Our target was a bacterial four-helix bundle protein, or possibly one domain of it, with this sequence: MNKLQVTSDKIQVITYKKLKVWQESHKLALLIYSLTRNYPKSEIFGLISQMRRAAISVPANIVEGQARKARKEFIQFLYIAKGSLVELEYFLELSLDLRLTNKAVFESISKQRMLVGRLLEGLIRKLRS

We started from this 63-residue minibinder: SKEIRKQLKGLRDLAKKFIKADKKMLKEGKKDGSASKDELKDLEDFIKSLEERYERAEEELDN

Structure prediction before any mutation:
């Protein structure tokens, strides 16, 4: 495989990873929206707001980074998206501890969050290599 | 470029959904006093940020 073919394969892998991570992060945001619709608002207003903020920030930073063209800027946006995933992890654990959700729902959404995290890390590693 | 345009459209649609829900929550929190001043300000700032990202995404589609 010559240098031109190796570079073409790398571009195709990055293109796929960008699509996949955005799609899965969008799905995660919809899951969080659905989850928080049933939270009692009068006693947990700030938690609902912060969970929704963290959830939409993931796909927002991914697509904004892609639009910037500069690879270093793109990587910076991806790290911001990772920070939002860590924030969301805490809010999901808190939601379970506060009995706002059950273990089955928590585990299902946590699997999706971890998938997005793995896809982000893989994309960052590919962009840095 | 066609794929980035689809992603920007998806973000715009998602942001509209979240903005609508958050504005409703903001209005209810102001009306019944269930949210503190700091929480209301944080939510207002977040809504503004989403609207700016939505507008920026729209500009990228036009360029």
């Amino acid at each position: 495989m010559n240098k031109l073919q190796v570079t073409s394969d790398k571009i195709q892998v990055i293109t796929y990873k960008k699509l996949k991570v955005w799609q899965e992060s969008h799905k995660l945001a919809l899951l969080i929206y659905s989850l928080t619709r049933n939270y009692p608002k009068s006693e947990i207003f700030g938690l609902i707001s912060q969970m929704r903020r963290a959830a939409i920030s993931v796909p927002a930073n991914i697509v904004e980074g892609q639009a910037r063209k500069a690879r270093k800027e793109f990587i910076q946006f991806l790290y911001i998206a990772k920070g939002s995933l860590v924030e969301l992890e805490y809010f999901l654990e808190l939601s379970l501890d506060l009995r706002l959700t059950n273990k089955a729902v928590f585990e299902s959404i946590s699997k999706q969050r971890m998938l997005v995290g793995r896809l982000l890390e893989g994309l960052i590693r590919k962009l840095r290599s | 470029s066609k794929e980035i345009r689809k992603q920007l459209k998806g973000l715009r649609d998602l942001a509209k959904k979240f903005i609508k829900a958050d504005k409703k929550m903001l209005k209810e929190g102001k009306k019944d006093g269930s949210a503190s001043k700091d929480e209301l300000k944080d939510l207002e700032d977040f809504i503004k940020s989403l609207e700016e990202r939505y507008e920026r995404a729209e500009e990228e589609l036009d360029n």

Let me walk you through the site. The binder laid two helices against a mostly helical surface. At one end, the target offered L19, W22, V63 and Q66, with A60 and the acidic E64 close by. The middle held the target's A29, L30, Y33 and I56, flanked by its arginines R52 and R53, and at the other end lay its F45 and I48. Every structure and effect I describe was predicted by a model, and none was tested experimentally. Each variant was made from the best design so far, which I'll call the current lead, and compared with it.

Following the replacement D42S, in the binder's second helix, predicted binding was essentially unaltered. The aspartate had reached the target's R53 through a backbone hydrogen bond, and serine also hydrogen-bonded to that arginine. A negative charge here therefore seemed dispensable. The starting design remained the current lead.

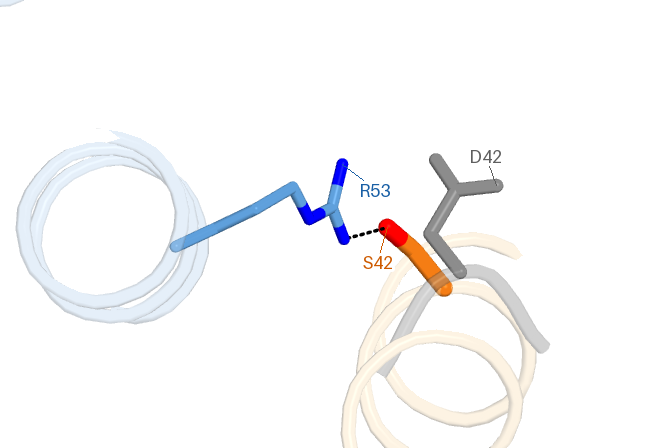
D42S is shown beside the target's R53, with the old side chain gray, the new one orange and target residues blue, as in all the close-ups. Only one of the repeated predictions is pictured each time, with dashes for its possible hydrogen bonds; the description keeps to bonds found in a majority of the models.

Against the target, the L11R form was predicted to perform worse than the current lead. In the first helix, L11 had rested against the target's A60, whereas the arginine variant could not be placed reliably. Alanine offers only a methyl group, which probably made it a poor neighbour for a long, charged side chain.

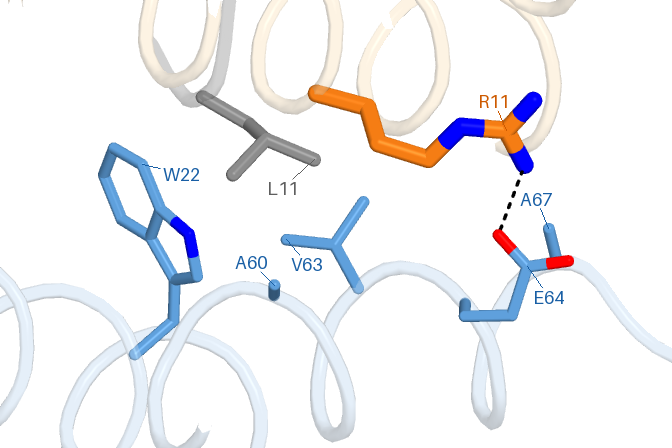
L11R is shown with the target's W22, A60, V63, E64 and A67.

With D22H included, the binder was expected to fall far short of the current lead. D22, in the first helix, had formed a salt bridge with the target's R52, and with histidine no dependable arrangement emerged. Histidine is mostly neutral at physiological pH, so losing the charge pair was the likely cost.

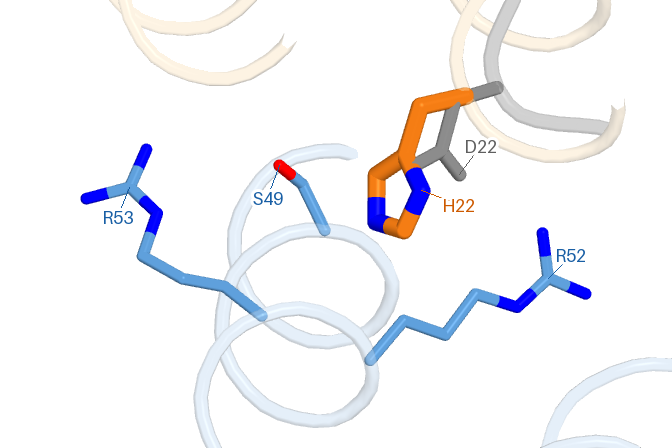
D22H is laid onto the earlier design's pose, beside the target's S49, R52 and R53.

Following L14A, modelled binding stayed about the same. This first-helix leucine had touched the target's H26, A29, L30 and I56, while alanine only grazed H26. The binder shifted, however. Its E3 moved from the target's L19 to T15, and its Q7 gained a hydrogen bond to the backbone of the target's K18. Its F18 traded the target's R52 for L30, and its M25 left the target's F45. That resettling may have offset the missing bulk, but the replacement was not kept.

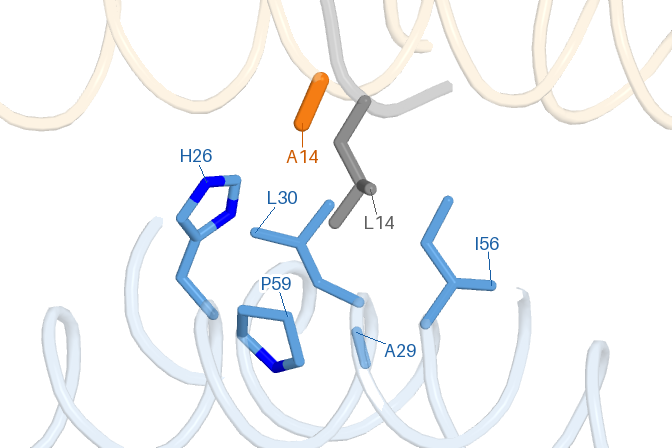
L14A is shown with the target's H26, A29, L30, I56 and P59.

The M25E form performed worse than the current lead in the prediction. From the first helix, methionine had lain against the target's F45, I48 and S49, and the glutamate variant had no well-defined placement. Presumably a carboxylate, which is costly to strip of water, was ill suited to that largely greasy patch.

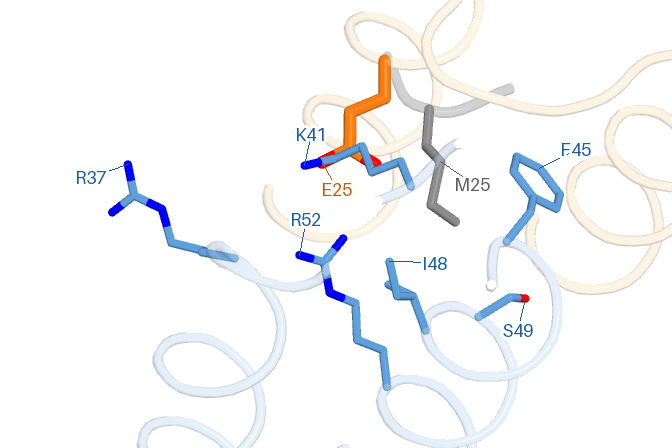
M25E is laid onto the earlier design's pose, near target residues including K41, F45, I48 and S49.

As long as it carried Q7E, the binder was expected to underperform the current lead badly. Q7, early in the first helix, had leaned on the target's W22 and V63 and hydrogen-bonded to its Q66. With glutamate, the complex became uncertain. The two side chains are nearly the same shape, so I'd suspect the new charge or the lost hydrogen-bond donor.

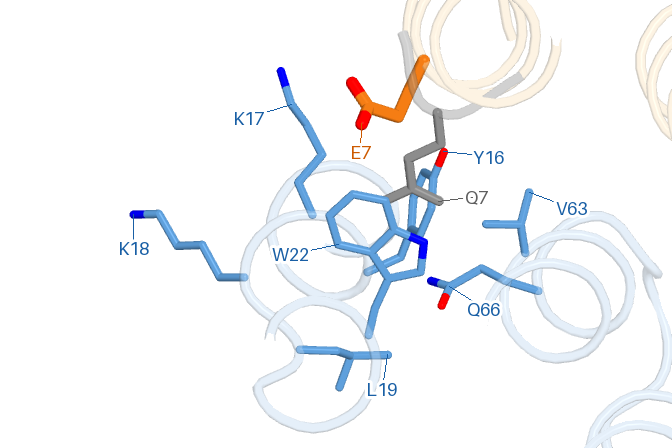
Q7E is shown among target residues including K18, L19, W22, V63 and Q66.

Following F18W, predicted binding was reduced. The binder's F18 had reached from the first helix into the middle of the site, among the target's A29, Y33, R52 and I56. Tryptophan yielded no trustworthy structure. It is aromatic too, but its larger double ring may not have fitted that space.

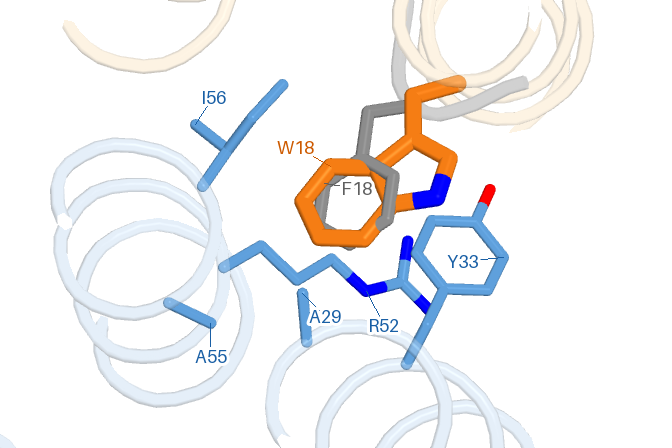
F18W is shown with the target's A29, Y33, R52, A55 and I56.

The L11K form was computed to perform far worse than the current lead. Where leucine had met the target's A60, lysine left the binder without a convincing position. Together with the arginine result, this suggested that the spot did not welcome a long, positively charged side chain.

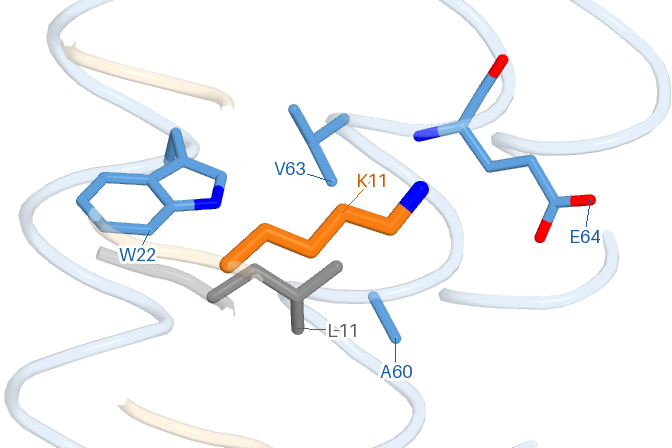
L11K is laid onto the earlier design's pose, beside the target's W22, A60, V63 and E64.

With F18Q included, the binder was predicted to trail the current lead. The phenyl ring's contacts with the target's A29, Y33, R52 and I56 gave way to an uncertain placement. Since a larger aromatic and a smaller polar residue had both lost ground, shape and hydrophobicity each seemed to matter. The starting design was still the current lead.

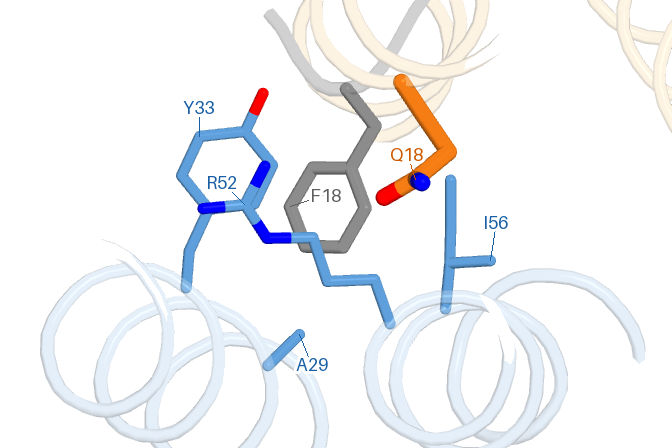
F18Q is shown with the target's A29, Y33, R52 and I56.

Following E39D, predicted binding was enhanced. This second-helix residue lay against the target's F45 both before and after, keeping its charge while losing a methylene group. Elsewhere, the binder's L26 gained contact with F45 and its L11 with the target's I56, while its L50 lost touch with I56. Perhaps the shorter side chain let the helices settle more snugly around F45. This variant became the current lead, and D39 was carried forward.

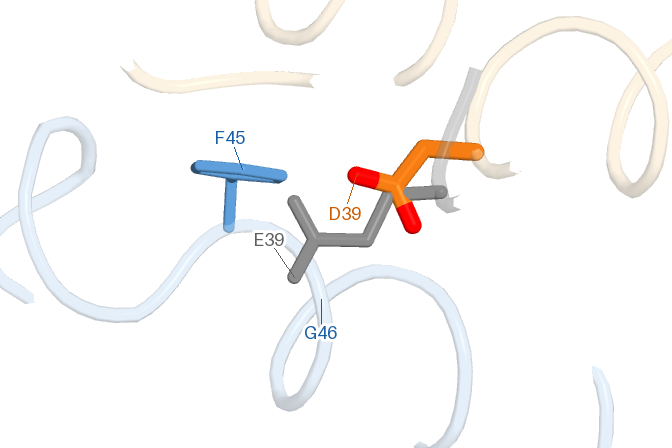
E39D is shown with the target's F45 and G46.

Built on that design, the M25E form was predicted to perform worse than the current lead. Methionine had spanned the target's K41, F45 and I48 here, and glutamate kept only the contact with K41. Even an oppositely charged neighbour apparently could not repay the lost hydrophobic packing, so methionine stayed.

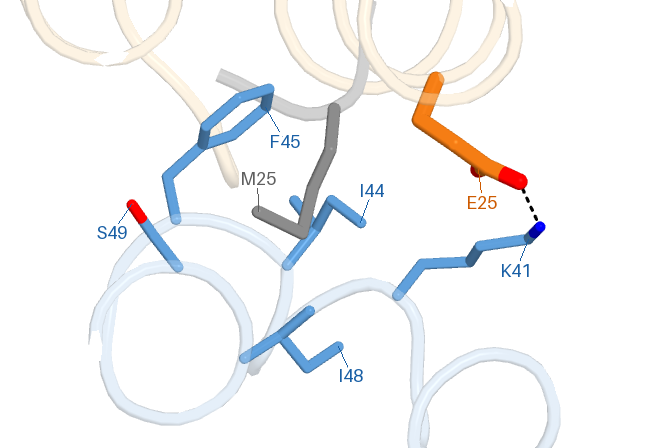
M25E is shown with the target's K41, I44, F45, I48 and S49.

As long as I4K was included, the binder was expected to lag far behind the current lead. Near the start of the first helix, I4 had rested on the target's Q66, and the lysine variant could not be positioned with any certainty. Exchanging a branched, nonpolar side chain for a flexible, charged one may have unsettled this end, though that modest contact hardly explained so large a loss.

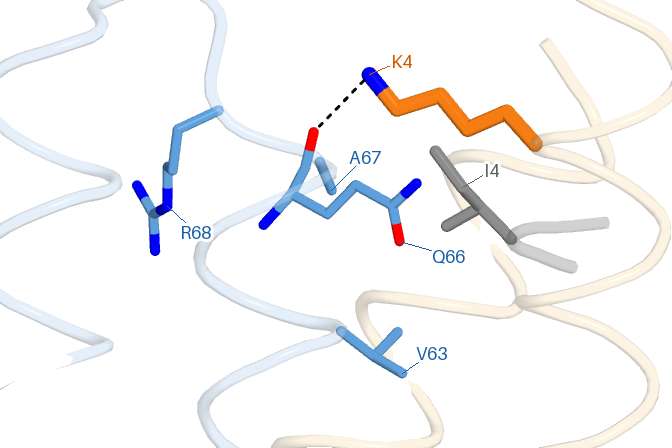
I4K is shown with the target's V63, Q66, A67 and R68.

Following L11R, now alongside D39, modelled binding was sharply reduced. In the current lead, leucine had nestled against the target's I56, P59 and A60, and arginine again gave no credible complex. Those neighbours are all nonpolar, which strengthened the inference that a charge was hard to bury here.

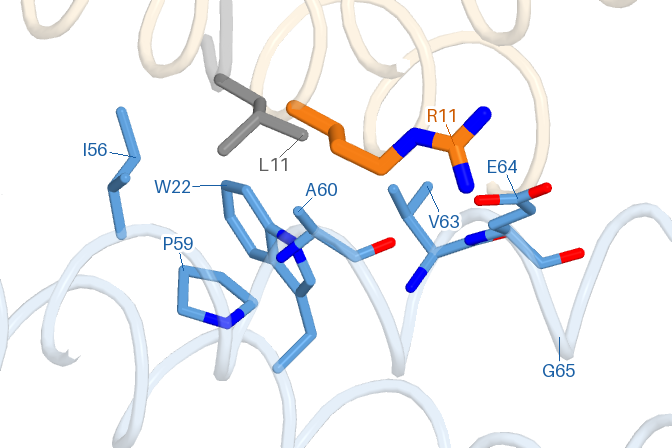
L11R is laid onto the earlier design's pose, among target residues including I56, P59, A60, V63 and E64.

On the same background, the F18Q form performed far worse than the current lead in the computation. Phenylalanine had still been sitting among the target's A29, Y33, R52 and I56, and the glutamine variant's position was again unresolved. A polar amide probably could not stand in for that broad, hydrophobic ring. The design with E39D alone remained the current lead.

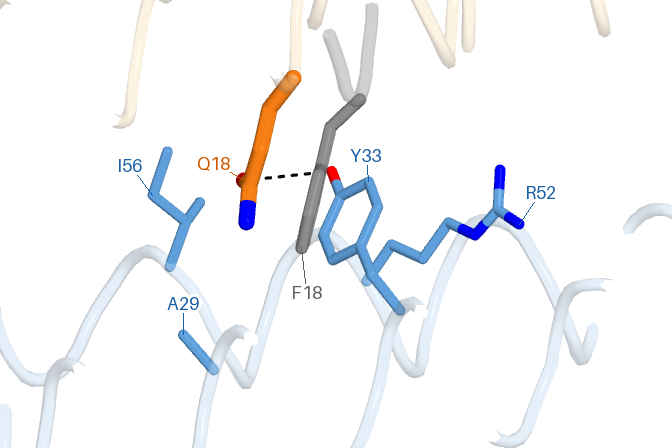
F18Q is shown amid the target's A29, Y33, R52 and I56.

With Q7F included, the binder was predicted to outbind the current lead. Phenylalanine gave up the hydrogen bond to the target's Q66 but still touched that residue, kept W22 and V63, and reached the target's K18 and L19 as well. The binder's E3 left L19 for a salt bridge with K18, its L11 exchanged the target's I56 for V63 and E64, and its K17 lost the target's Y33.

Now think back to Q7E. Because the hydrogen bond was expendable, glutamate's trouble was more likely its charge, on a patch that seemed to reward nonpolar surface. Q7F+E39D became the current lead.

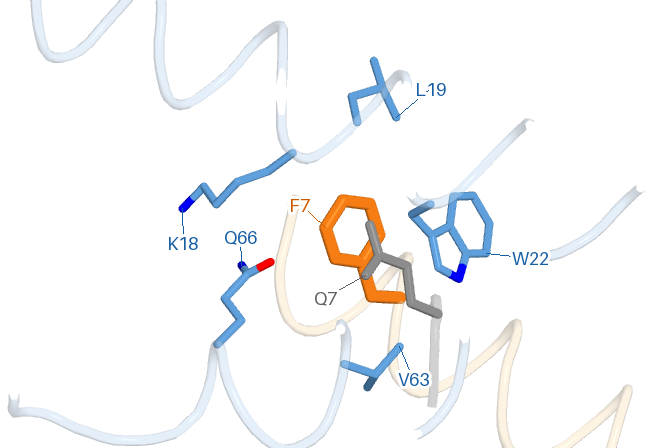
Q7F is shown with the target's K18, L19, W22, V63 and Q66.

Following F46L, predicted binding was greatly enhanced. From the second helix, phenylalanine had contacted the target's R52, R53 and I56, while leucine retained just the arginines. The binder also lost the salt bridge from its E3 to the target's K18, and the backbone hydrogen bond between its D42 and the target's R53. So the contacts did not explain the gain. Leucine is smaller and favors helices, and it may simply have fitted with less strain. Q7F+E39D+F46L became the current lead.

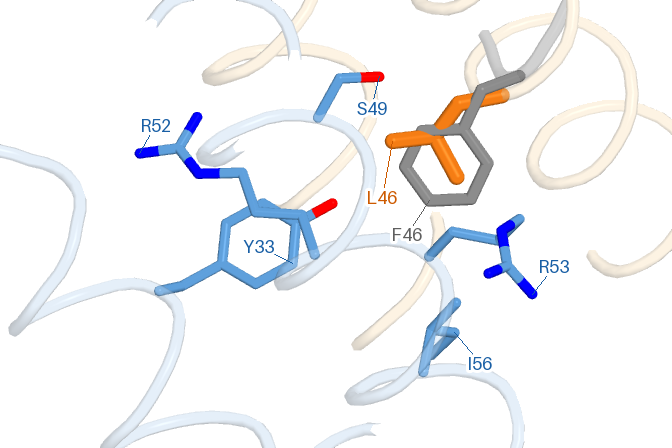
F46L is shown with the target's Y33, S49, R52, R53 and I56.

Against the target, the R53W form was predicted to perform far worse than the current lead. This was the binder's own R53, in the second helix, which had touched the target's A60 and formed a salt bridge with its E64. Tryptophan kept A60 and added the target's I56, but gave up the bridge. Meanwhile, the binder's E3 regained its salt bridge to the target's K18, its K6 met the target's L19, and its L11 lost E64. The new contacts apparently could not make up for the charge pair with E64, and arginine stayed.

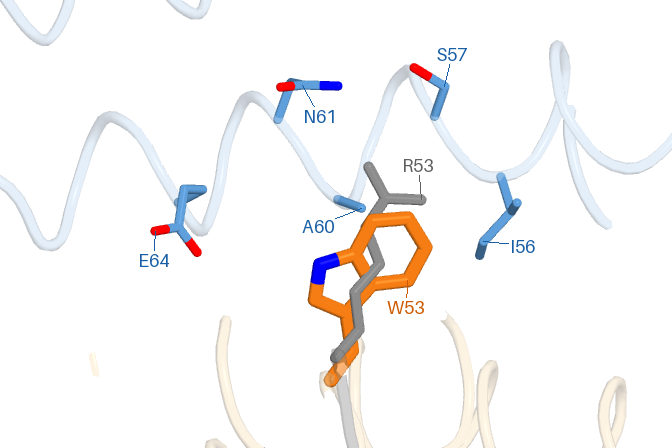
The binder's R53W is shown with the target's I56, S57, A60, N61 and E64.

The best design overall was therefore Q7F+E39D+F46L. Its interface was modelled with confidence, and it was predicted to bind far better than the starting design.

Here was its sequence: SKEIRKFLKGLRDLAKKFIKADKKMLKEGKKDGSASKDDLKDLEDLIKSLEERYERAEEELDN

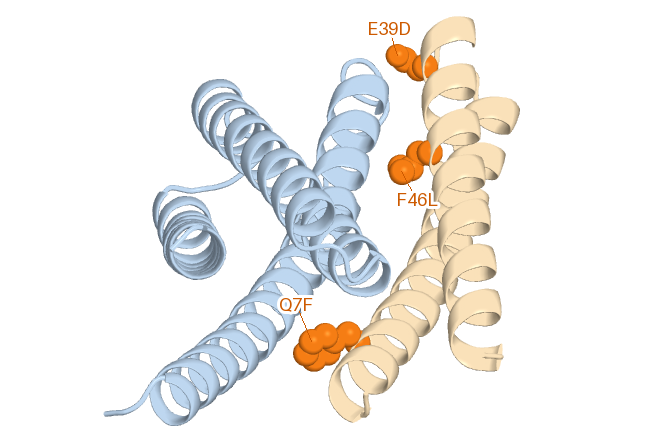
The whole final complex is shown with the target pale blue, the binder pale orange and the side chains that differ from the start as orange spheres.

So what did this target want from a binder? The predictions favored a hydrophobic stripe along the binder's first helix. That meant phenylalanine at position 7 against the target's L19, W22 and V63, leucine at 11 over its A60, phenylalanine at 18 beside its Y33 and I56, and methionine at 25 on its F45 and I48. They also preferred isoleucine to lysine at binder position 4. Beside that stripe they favored complementary charges, with the binder's D22 facing the target's R52 and the binder's R53 facing the target's E64.

On the binder's second helix, smaller side chains did better in the models at two places: aspartate at 39 beside the target's F45 and, above all, leucine at 46 against the target's arginines. Binder positions 14 and 42 were more forgiving, accepting alanine and serine respectively with little predicted change.

As for what to avoid in the binder, the predictions argued against positive charge at 4 or 11, negative charge at 7 or 25, a bulkier ring or a polar amide at 18, and giving up the salt bridge at 22 or 53.